Editing an antibody against a gamma carbonic anhydrase family protein

The starting design is an antibody Fv resting mainly against a helix of its target, a gamma carbonic anhydrase family protein from unclassified Elusimicrobiota. No binder here has been made or tested, so all structures and binding effects are predictions. Numbering is sequential along each chain.

Target: MIREFGGHKPTIHPSAFVHETAEIIGKVTLEKNASVWPYCVLRGDIAEILIGEGTNIQDNTVIHTNEGKPSILGKGISVGHSVVLHGCTVKDHCIIGMGAILLDGTVVEEECIIGAGAVLSPNTKVAKGSMALGVPARVVRPLRLDEIEHILWNAQEYLRLSDAHRKTSRKIF

Starting design: VH: EVKLEESGGGLVQPGGSMKLSCAASGFDFSEVSMDWVRQSPEKGLEWVAEIKPKSYNYAIHYAESVKGRFTVSRDDSKSSVYLQMNSLRAEDTGIYYCSGELNQYWGQGTLVTVSA VL: QVVLTQSPGIMSASPGEKVTITCSASSSVSFLYWFQQKPGTSPKLWIYSTSHLLSGVPARFRGSGSGTSYSLTISRMEAEDAATYYCQQRSTYPITFGGGTKLEIK

Here is the predicted structure of the unmutated complex.
Amino acid sequence: MIREFGGHKPTIHPSAFVHETAEIIGKVTLEKNASVWPYCVLRGDIAEILIGEGTNIQDNTVIHTNEGKPSILGKGISVGHSVVLHGCTVKDHCIIGMGAILLDGTVVEEECIIGAGAVLSPNTKVAKGSMALGVPARVVRPLRLDEIEHILWNAQEYLRLSDAHRKTSRKIF
Amino acid sequence: EVKLEESGGGLVQPGGSMKLSCAASGFDFSEVSMDWVRQSPEKGLEWVAEIKPKSYNYAIHYAESVKGRFTVSRDDSKSSVYLQMNSLRAEDTGIYYCSGELNQYWGQGTLVTVSA
Amino acid sequence: QVVLTQSPGIMSASPGEKVTITCSASSSVSFLYWFQQKPGTSPKLWIYSTSHLLSGVPARFRGSGSGTSYSLTISRMEAEDAATYYCQQRSTYPITFGGGTKLEIK
């Protein structure tokens, strides 16, 4: 469902893939080749939500905001299943592991992996090229080149998969 | 500081055998793929073989030109990778580089000359 | 086997000049890699995954392309950029390199 709220309509690039079961409300921008997967909720009823080019928001992920705390995602990001993004910034080419929670004011710089189930406390900063894990999340090491390549590959695969869903997935009942 | 140091090169007759070694330090050797790449004036850079880390079951791939004659192996406890070269031919002549992590890391190379 | 054809084989450029080196693949690849090599030294990874500069590579370098057509661009040539540049694909075994482009300074 794509919904207006408070006079604000989502801006969705024609090439973006939005699954029919996703809820997208208000101040939400989806850039070229972005994808939003089943049962996601992107609720832009306070500050804005921006989903950059080629970023995928996977199943059951919830994105919300606070006053003065928009949720801004850059390019080529893979946001894993059941993630909570709340008033945070994620820069280009990151993986946010499934079940992770990014709280208000957190900033994840370019080329990072946030581990599955990790919790970034408010205002946490994750430096470029880092692996961060745990509750509360801490940087444990820099990424290897093969891990950075995996980030890029994964975003590419989700783009291919979203196209396959457009072409071959149909409601039966 | 990453360091790869090849050894074992030299002069060998056609049909002969030679084993190259590469000692690695300065990175988590057991987590990365290792390659052998050779270079000659005639062929330029030519990938020879790759051995993946334990997490990929040490999967091995060879260039067609060396398949059946060359064997790549690794010993994670010694942070070392090896290239056993058998049935050597003149066209195997070149500088052999040990390389790793998607060819991010390179050694200085060791010269292999296959000549009568 | 994916054949990578680089063009030109040799070129010269004056300081400050824009340089473009191309790499054409015989079939589609996912990403392209670029290496710089100076005489008497090992190759150095320069650009990975088509467009990403390795740490320490000057910002005047740019990689671009997709499918079968890729390029390395230097926005303003500097004397230290004189080297041989090789492209590489890792999408399909065997891993293959291009034939190289020797870039000289005028």

Heavy-chain E101, L102 and Q104, in CDR-H3, gather around target L145 and D146, while heavy-chain E31 lies against the adjoining loop residue R144. Light-chain Y33 hydrogen-bonds to target E149, and light-chain F31 covers L152 and W153. Light-chain Y48, a framework residue, hydrogen-bonds to target E111 and touches L145 and I148, while light-chain H52 meets H93 and L152.

Q: What happens with heavy-chain L102Y and Q104I plus light-chain Y33R?

A: This trial is predicted to impair binding severely. Heavy-chain I104 still touches target L145, and light-chain R33 forms a salt bridge with E149. However, heavy-chain Y102 keeps only D146, losing the leucine's contacts with L145 and E149. The pose shifts, and heavy-chain E101 loses its hydrogen bonds to the target backbone. New light-chain contacts with E149 and W153 apparently cannot compensate.

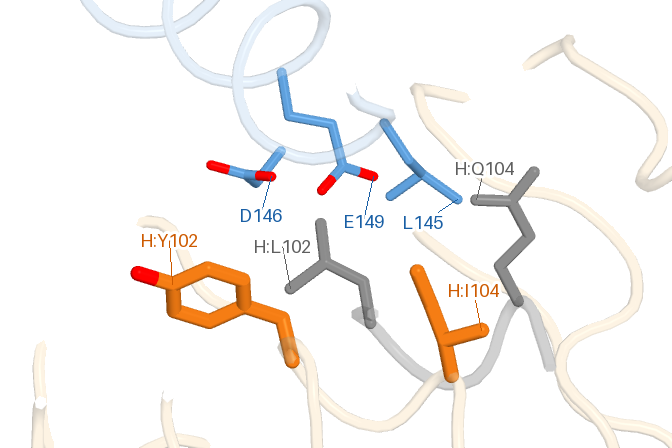
Heavy-chain L102Y and Q104I beside target L145, D146 and E149, with old side chains gray, new ones orange and target residues blue. Each close-up shows one of several predicted models, with close polar atoms joined by dashes; the description keeps to bonds found in a majority of the models.

Q: How do heavy-chain E31Y and E101I fare?

A: They are predicted to impair binding greatly, and the variant has no reliable placement. Heavy-chain E101 had hydrogen-bonded to the backbone of target L145 and D146, which isoleucine's side chain cannot do. That loss is a plausible cause, though the larger tyrosine beside target R144 may contribute.

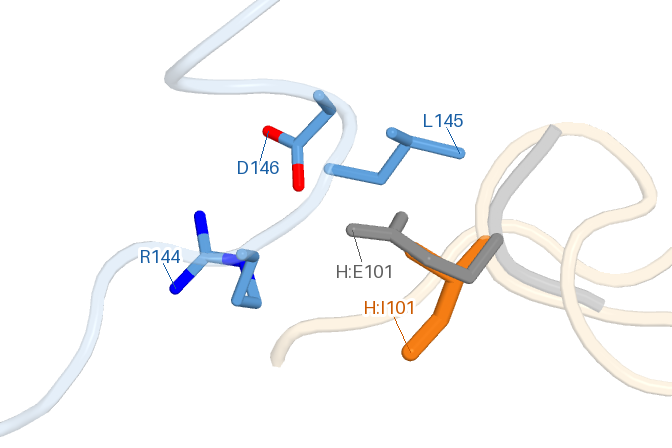
Heavy-chain E101I, laid onto the earlier pose, with target R144, L145 and D146.

Q: What about heavy-chain L102N with light-chain Y33N?

A: The pair is predicted to impair binding sharply, leaving the pose uncertain. Asparagine offers less nonpolar surface than the leucine that lay against target L145, D146 and E149. It may also be too short to replace the tyrosine's hydrogen bond to E149.

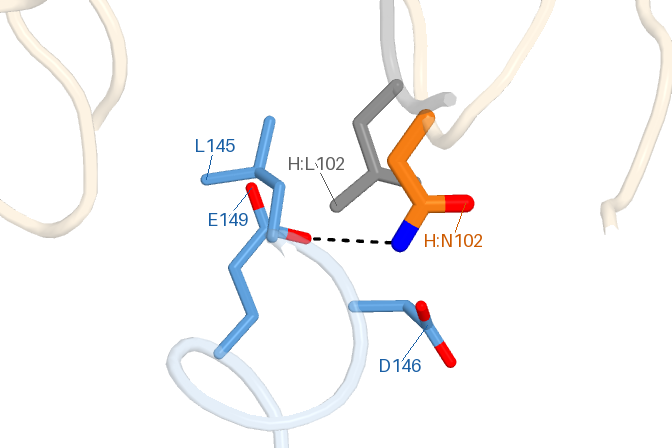
Heavy-chain L102N near target L145, D146 and E149.

Q: What follows from heavy-chain E101D and light-chain Y33I?

A: Predicted binding is badly impaired, and no dependable pose emerges. Aspartate keeps glutamate's charge but is one carbon shorter, so it may miss the backbone of target L145 and D146. Isoleucine lacks the hydroxyl that bonded to target E149. Either could be responsible.

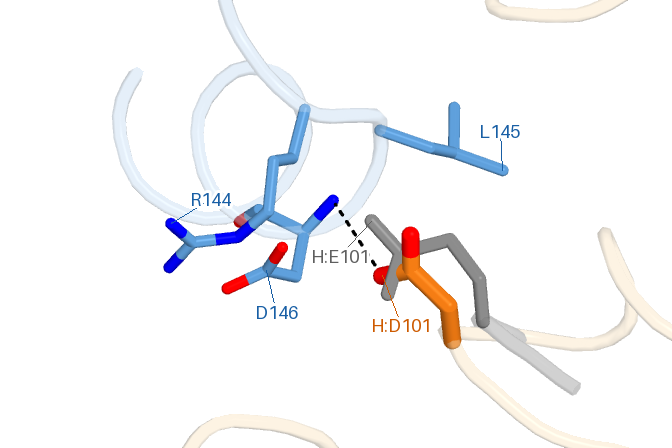
Heavy-chain E101D near target R144, L145 and D146.

Q: How does heavy-chain E31A do alongside light-chain S30T?

A: Together they are predicted to improve binding. Heavy-chain A31 still rests against target R144, which now forms a salt bridge with heavy-chain E101, perhaps because a competing acid is gone. Light-chain T30 grazes target W153 where serine grazed Q156, and light-chain Y48 loses its hydrogen bond to E111. Neither edit is tested alone, and both carry forward in the best design so far.

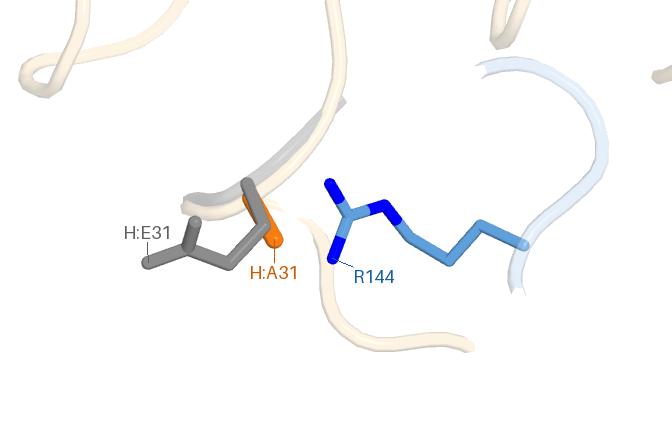
Heavy-chain E31A beside target R144.

Q: What comes of heavy-chain E101K and Q104L with light-chain Y48Q?

A: These edits are predicted to impair binding heavily, with no trustworthy pose. Lysine puts a positive charge near target R144 and cannot accept the backbone hydrogen bonds that glutamate did, which probably outweighs any attraction to D146. The other edits alter both side chains' contact with target L145, so the cause may be shared.

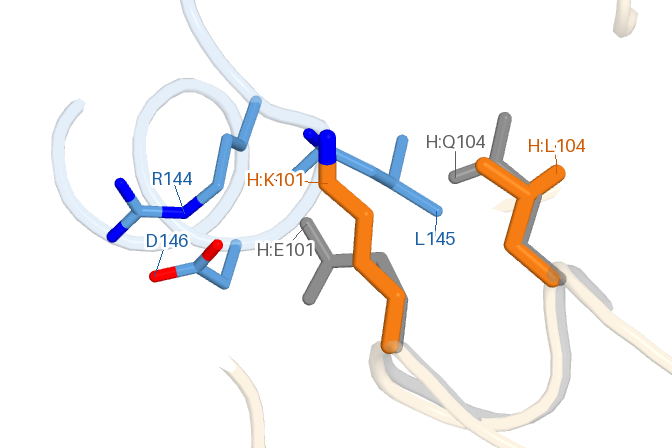
Heavy-chain E101K and Q104L, laid onto the earlier pose, with target R144, L145 and D146.

Q: What do light-chain H52R and T92S do?

A: This pairing is predicted to improve binding. Light-chain R52, in CDR-L2, keeps the histidine's contact with target L152 and adds a salt bridge to E111, as its length and positive charge allow. Light-chain position 92 has no lasting target contact before or after, so the arginine is the likelier contributor. The salt bridge between heavy-chain E101 and target R144 disappears, suggesting it is dispensable. Both edits are kept.

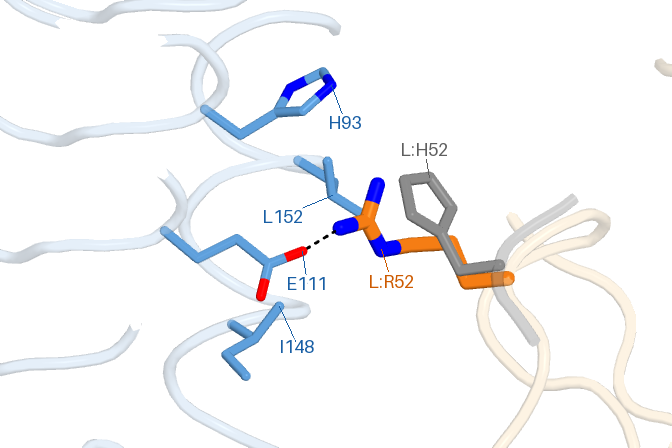
Light-chain H52R among target H93, E111, I148 and L152.

Q: What is the effect of heavy-chain V32I and Y56K?

A: Predicted binding stays about level with the best design so far. Heavy-chain I32 only brushes target R144, as valine did, and neither tyrosine nor lysine at heavy-chain position 56 stays in contact with the target. The interface changes little, and neither edit is retained from this trial.

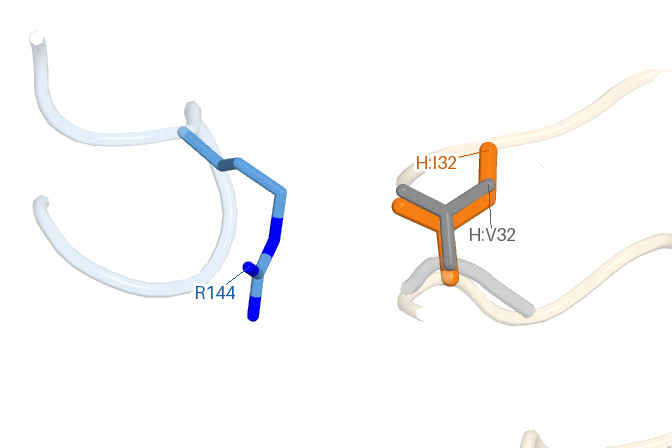
Heavy-chain V32I near target R144.

Q: How do heavy-chain V32I and Q104A work with light-chain Y48R?

A: The combination is predicted to improve binding. Light-chain R48 preserves the tyrosine's contact with target L145 and forms salt bridges with E111 and E149, placing a positive charge between those acids. Light-chain R52 gains a hydrogen bond to target H93, and light-chain T30 settles against Q156.

Heavy-chain I32 skims target R144 and D146. Heavy-chain A104 largely withdraws from L145, heavy-chain L102 loses it, and light-chain F31 loses a contact with E149. Since V32I made little difference in the previous pairing, Y48R seems the main contributor, although Q104A may help. All three edits carry forward.

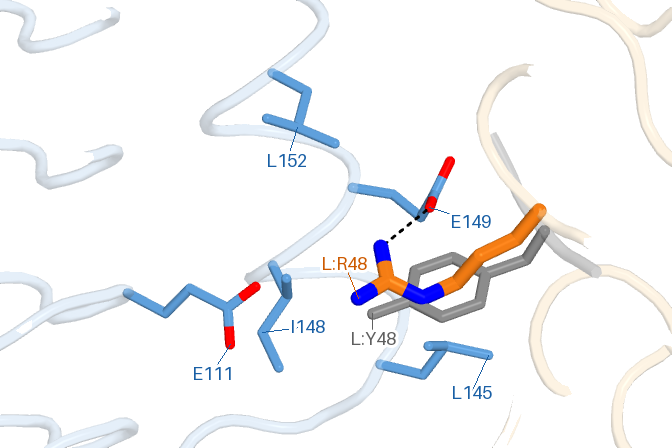
Light-chain Y48R among target E111, L145, I148, E149 and L152.

Q: What happens with light-chain Y33F and S49A?

A: They are predicted to impair binding markedly. In the best design so far, light-chain Y33 and S49 each hydrogen-bond to target E149. Each edit removes a hydroxyl, leaving F33 only faintly touching E149, and A49 faintly touching E149 and L152. This suggests that the target's carboxylate needs hydrogen-bond donors around it, though the trial cannot say which matters more.

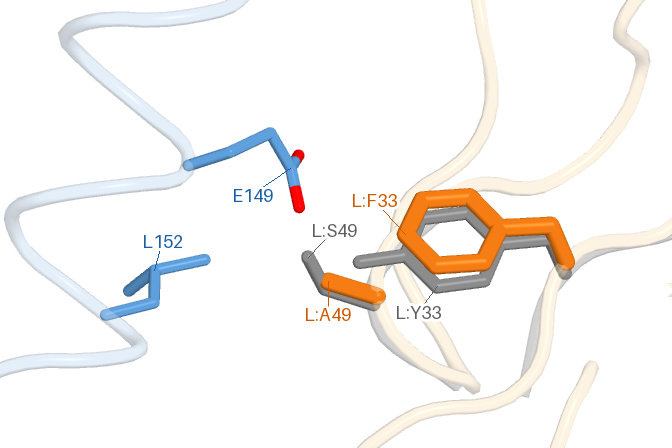
Light-chain Y33F and S49A near target E149 and L152.

Q: And light-chain F31D with S49R?

A: Binding is predicted to be strongly impaired, and the binder's placement becomes uncertain. Aspartate replaces the ring that covered target L152, W153 and Q156 with a small charged group, poorly suited to that largely nonpolar patch. Arginine could in principle pair with target E149, but may be too bulky for the serine's place.

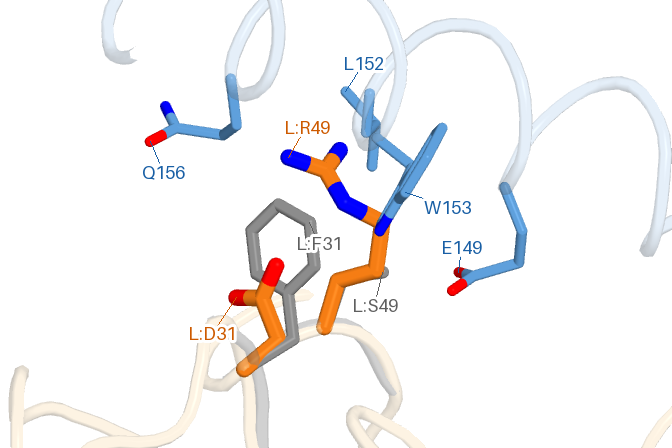
Light-chain S49R and F31D, laid onto the earlier pose, with target E149, L152, W153 and Q156.

Q: How does heavy-chain A31Y fare with light-chain Y33F and R52K?

A: The set is predicted to impair binding substantially and yields no credible pose. Phenylalanine again removes a hydrogen bond to target E149. Lysine keeps arginine's charge but may not span target H93 and E111, and tyrosine may crowd R144. These effects cannot be separated.

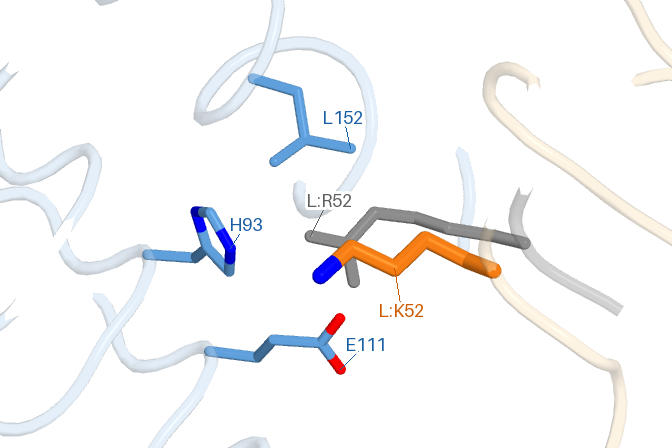
Light-chain R52K near target H93, E111 and L152.

Q: What results from light-chain R48H, S49Y and R52H?

A: A large impairment of binding is predicted, with the pose unresolved. Histidine is shorter than arginine and mostly neutral, so the salt bridges to target E111 and E149 are probably lost. Tyrosine also puts a large ring where a small serine bonded to E149.

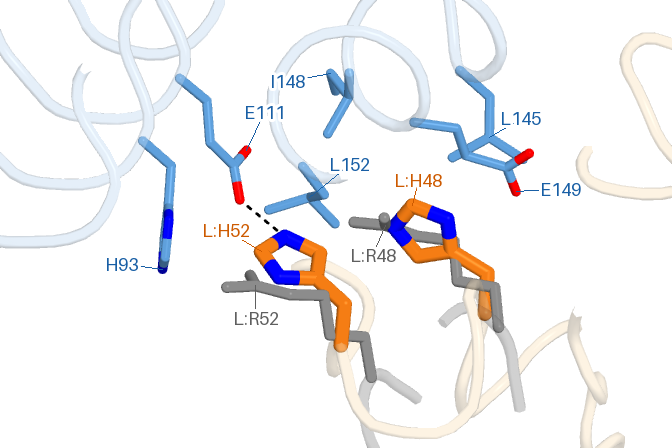
Light-chain R48H and R52H among target H93, E111, L145, I148, E149 and L152.

Q: What about light-chain F31D with R48H?

A: These edits are predicted to impair binding severely, without a convincing pose. They remove the aromatic cover over target L152 and W153 and the arginine linking E111 and E149. Both have appeared only alongside other edits, so their separate costs remain unknown.

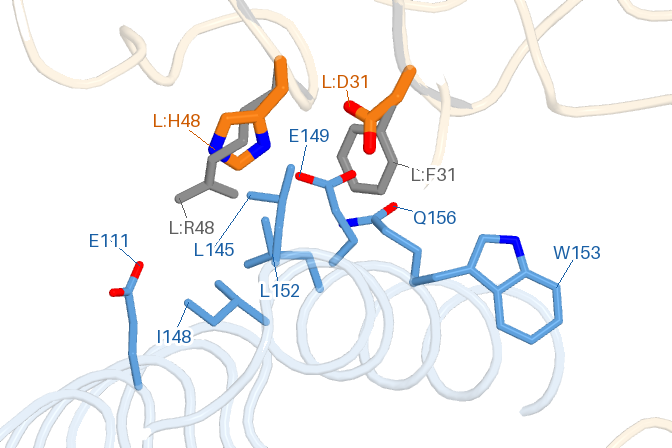
Light-chain R48H and F31D, laid onto the earlier pose, with target E111, L145, I148, E149, L152, W153 and Q156.

The best design overall carries heavy-chain E31A, V32I and Q104A with light-chain S30T, Y48R, H52R and T92S. It is predicted to bind far better than the start, and its interface is modelled with confidence.

Final design: VH: EVKLEESGGGLVQPGGSMKLSCAASGFDFSAISMDWVRQSPEKGLEWVAEIKPKSYNYAIHYAESVKGRFTVSRDDSKSSVYLQMNSLRAEDTGIYYCSGELNAYWGQGTLVTVSA VL: QVVLTQSPGIMSASPGEKVTITCSASSSVTFLYWFQQKPGTSPKLWIRSTSRLLSGVPARFRGSGSGTSYSLTISRMEAEDAATYYCQQRSSYPITFGGGTKLEIK

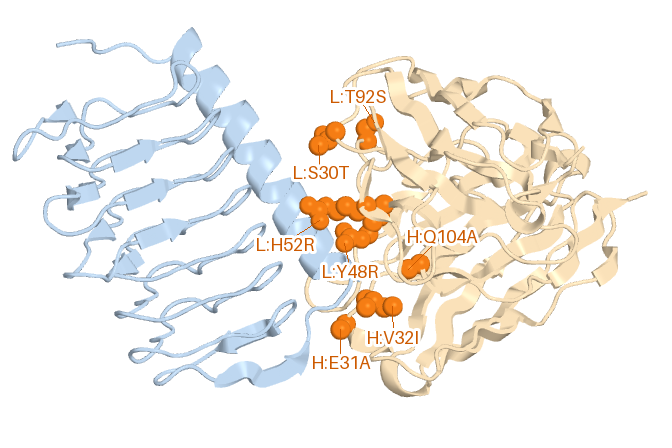
The whole final complex, with the target pale blue, the binder pale orange and side chains that differ from the start as orange spheres.

The predictions favor a binder that meets the target's acids with long positive side chains and well-placed hydroxyls: light-chain R48 for E111 and E149, light-chain R52 for E111 and H93, and light-chain Y33 and S49 for E149. They also favor aromatic light-chain F31 over target L152 and W153, heavy-chain L102 against D146 and E149, and a small heavy-chain residue 31 beside R144. Heavy-chain E101 appears worth keeping for its bonds to the backbone of L145 and D146, despite the like charge on D146.

Although every trial combines edits, the predictions argue against removing the hydroxyls around target E149, shortening the arginines, putting an acid on the L152 and W153 patch, replacing heavy-chain E101, or adding bulk at light-chain position 49 or heavy-chain positions 31 and 102.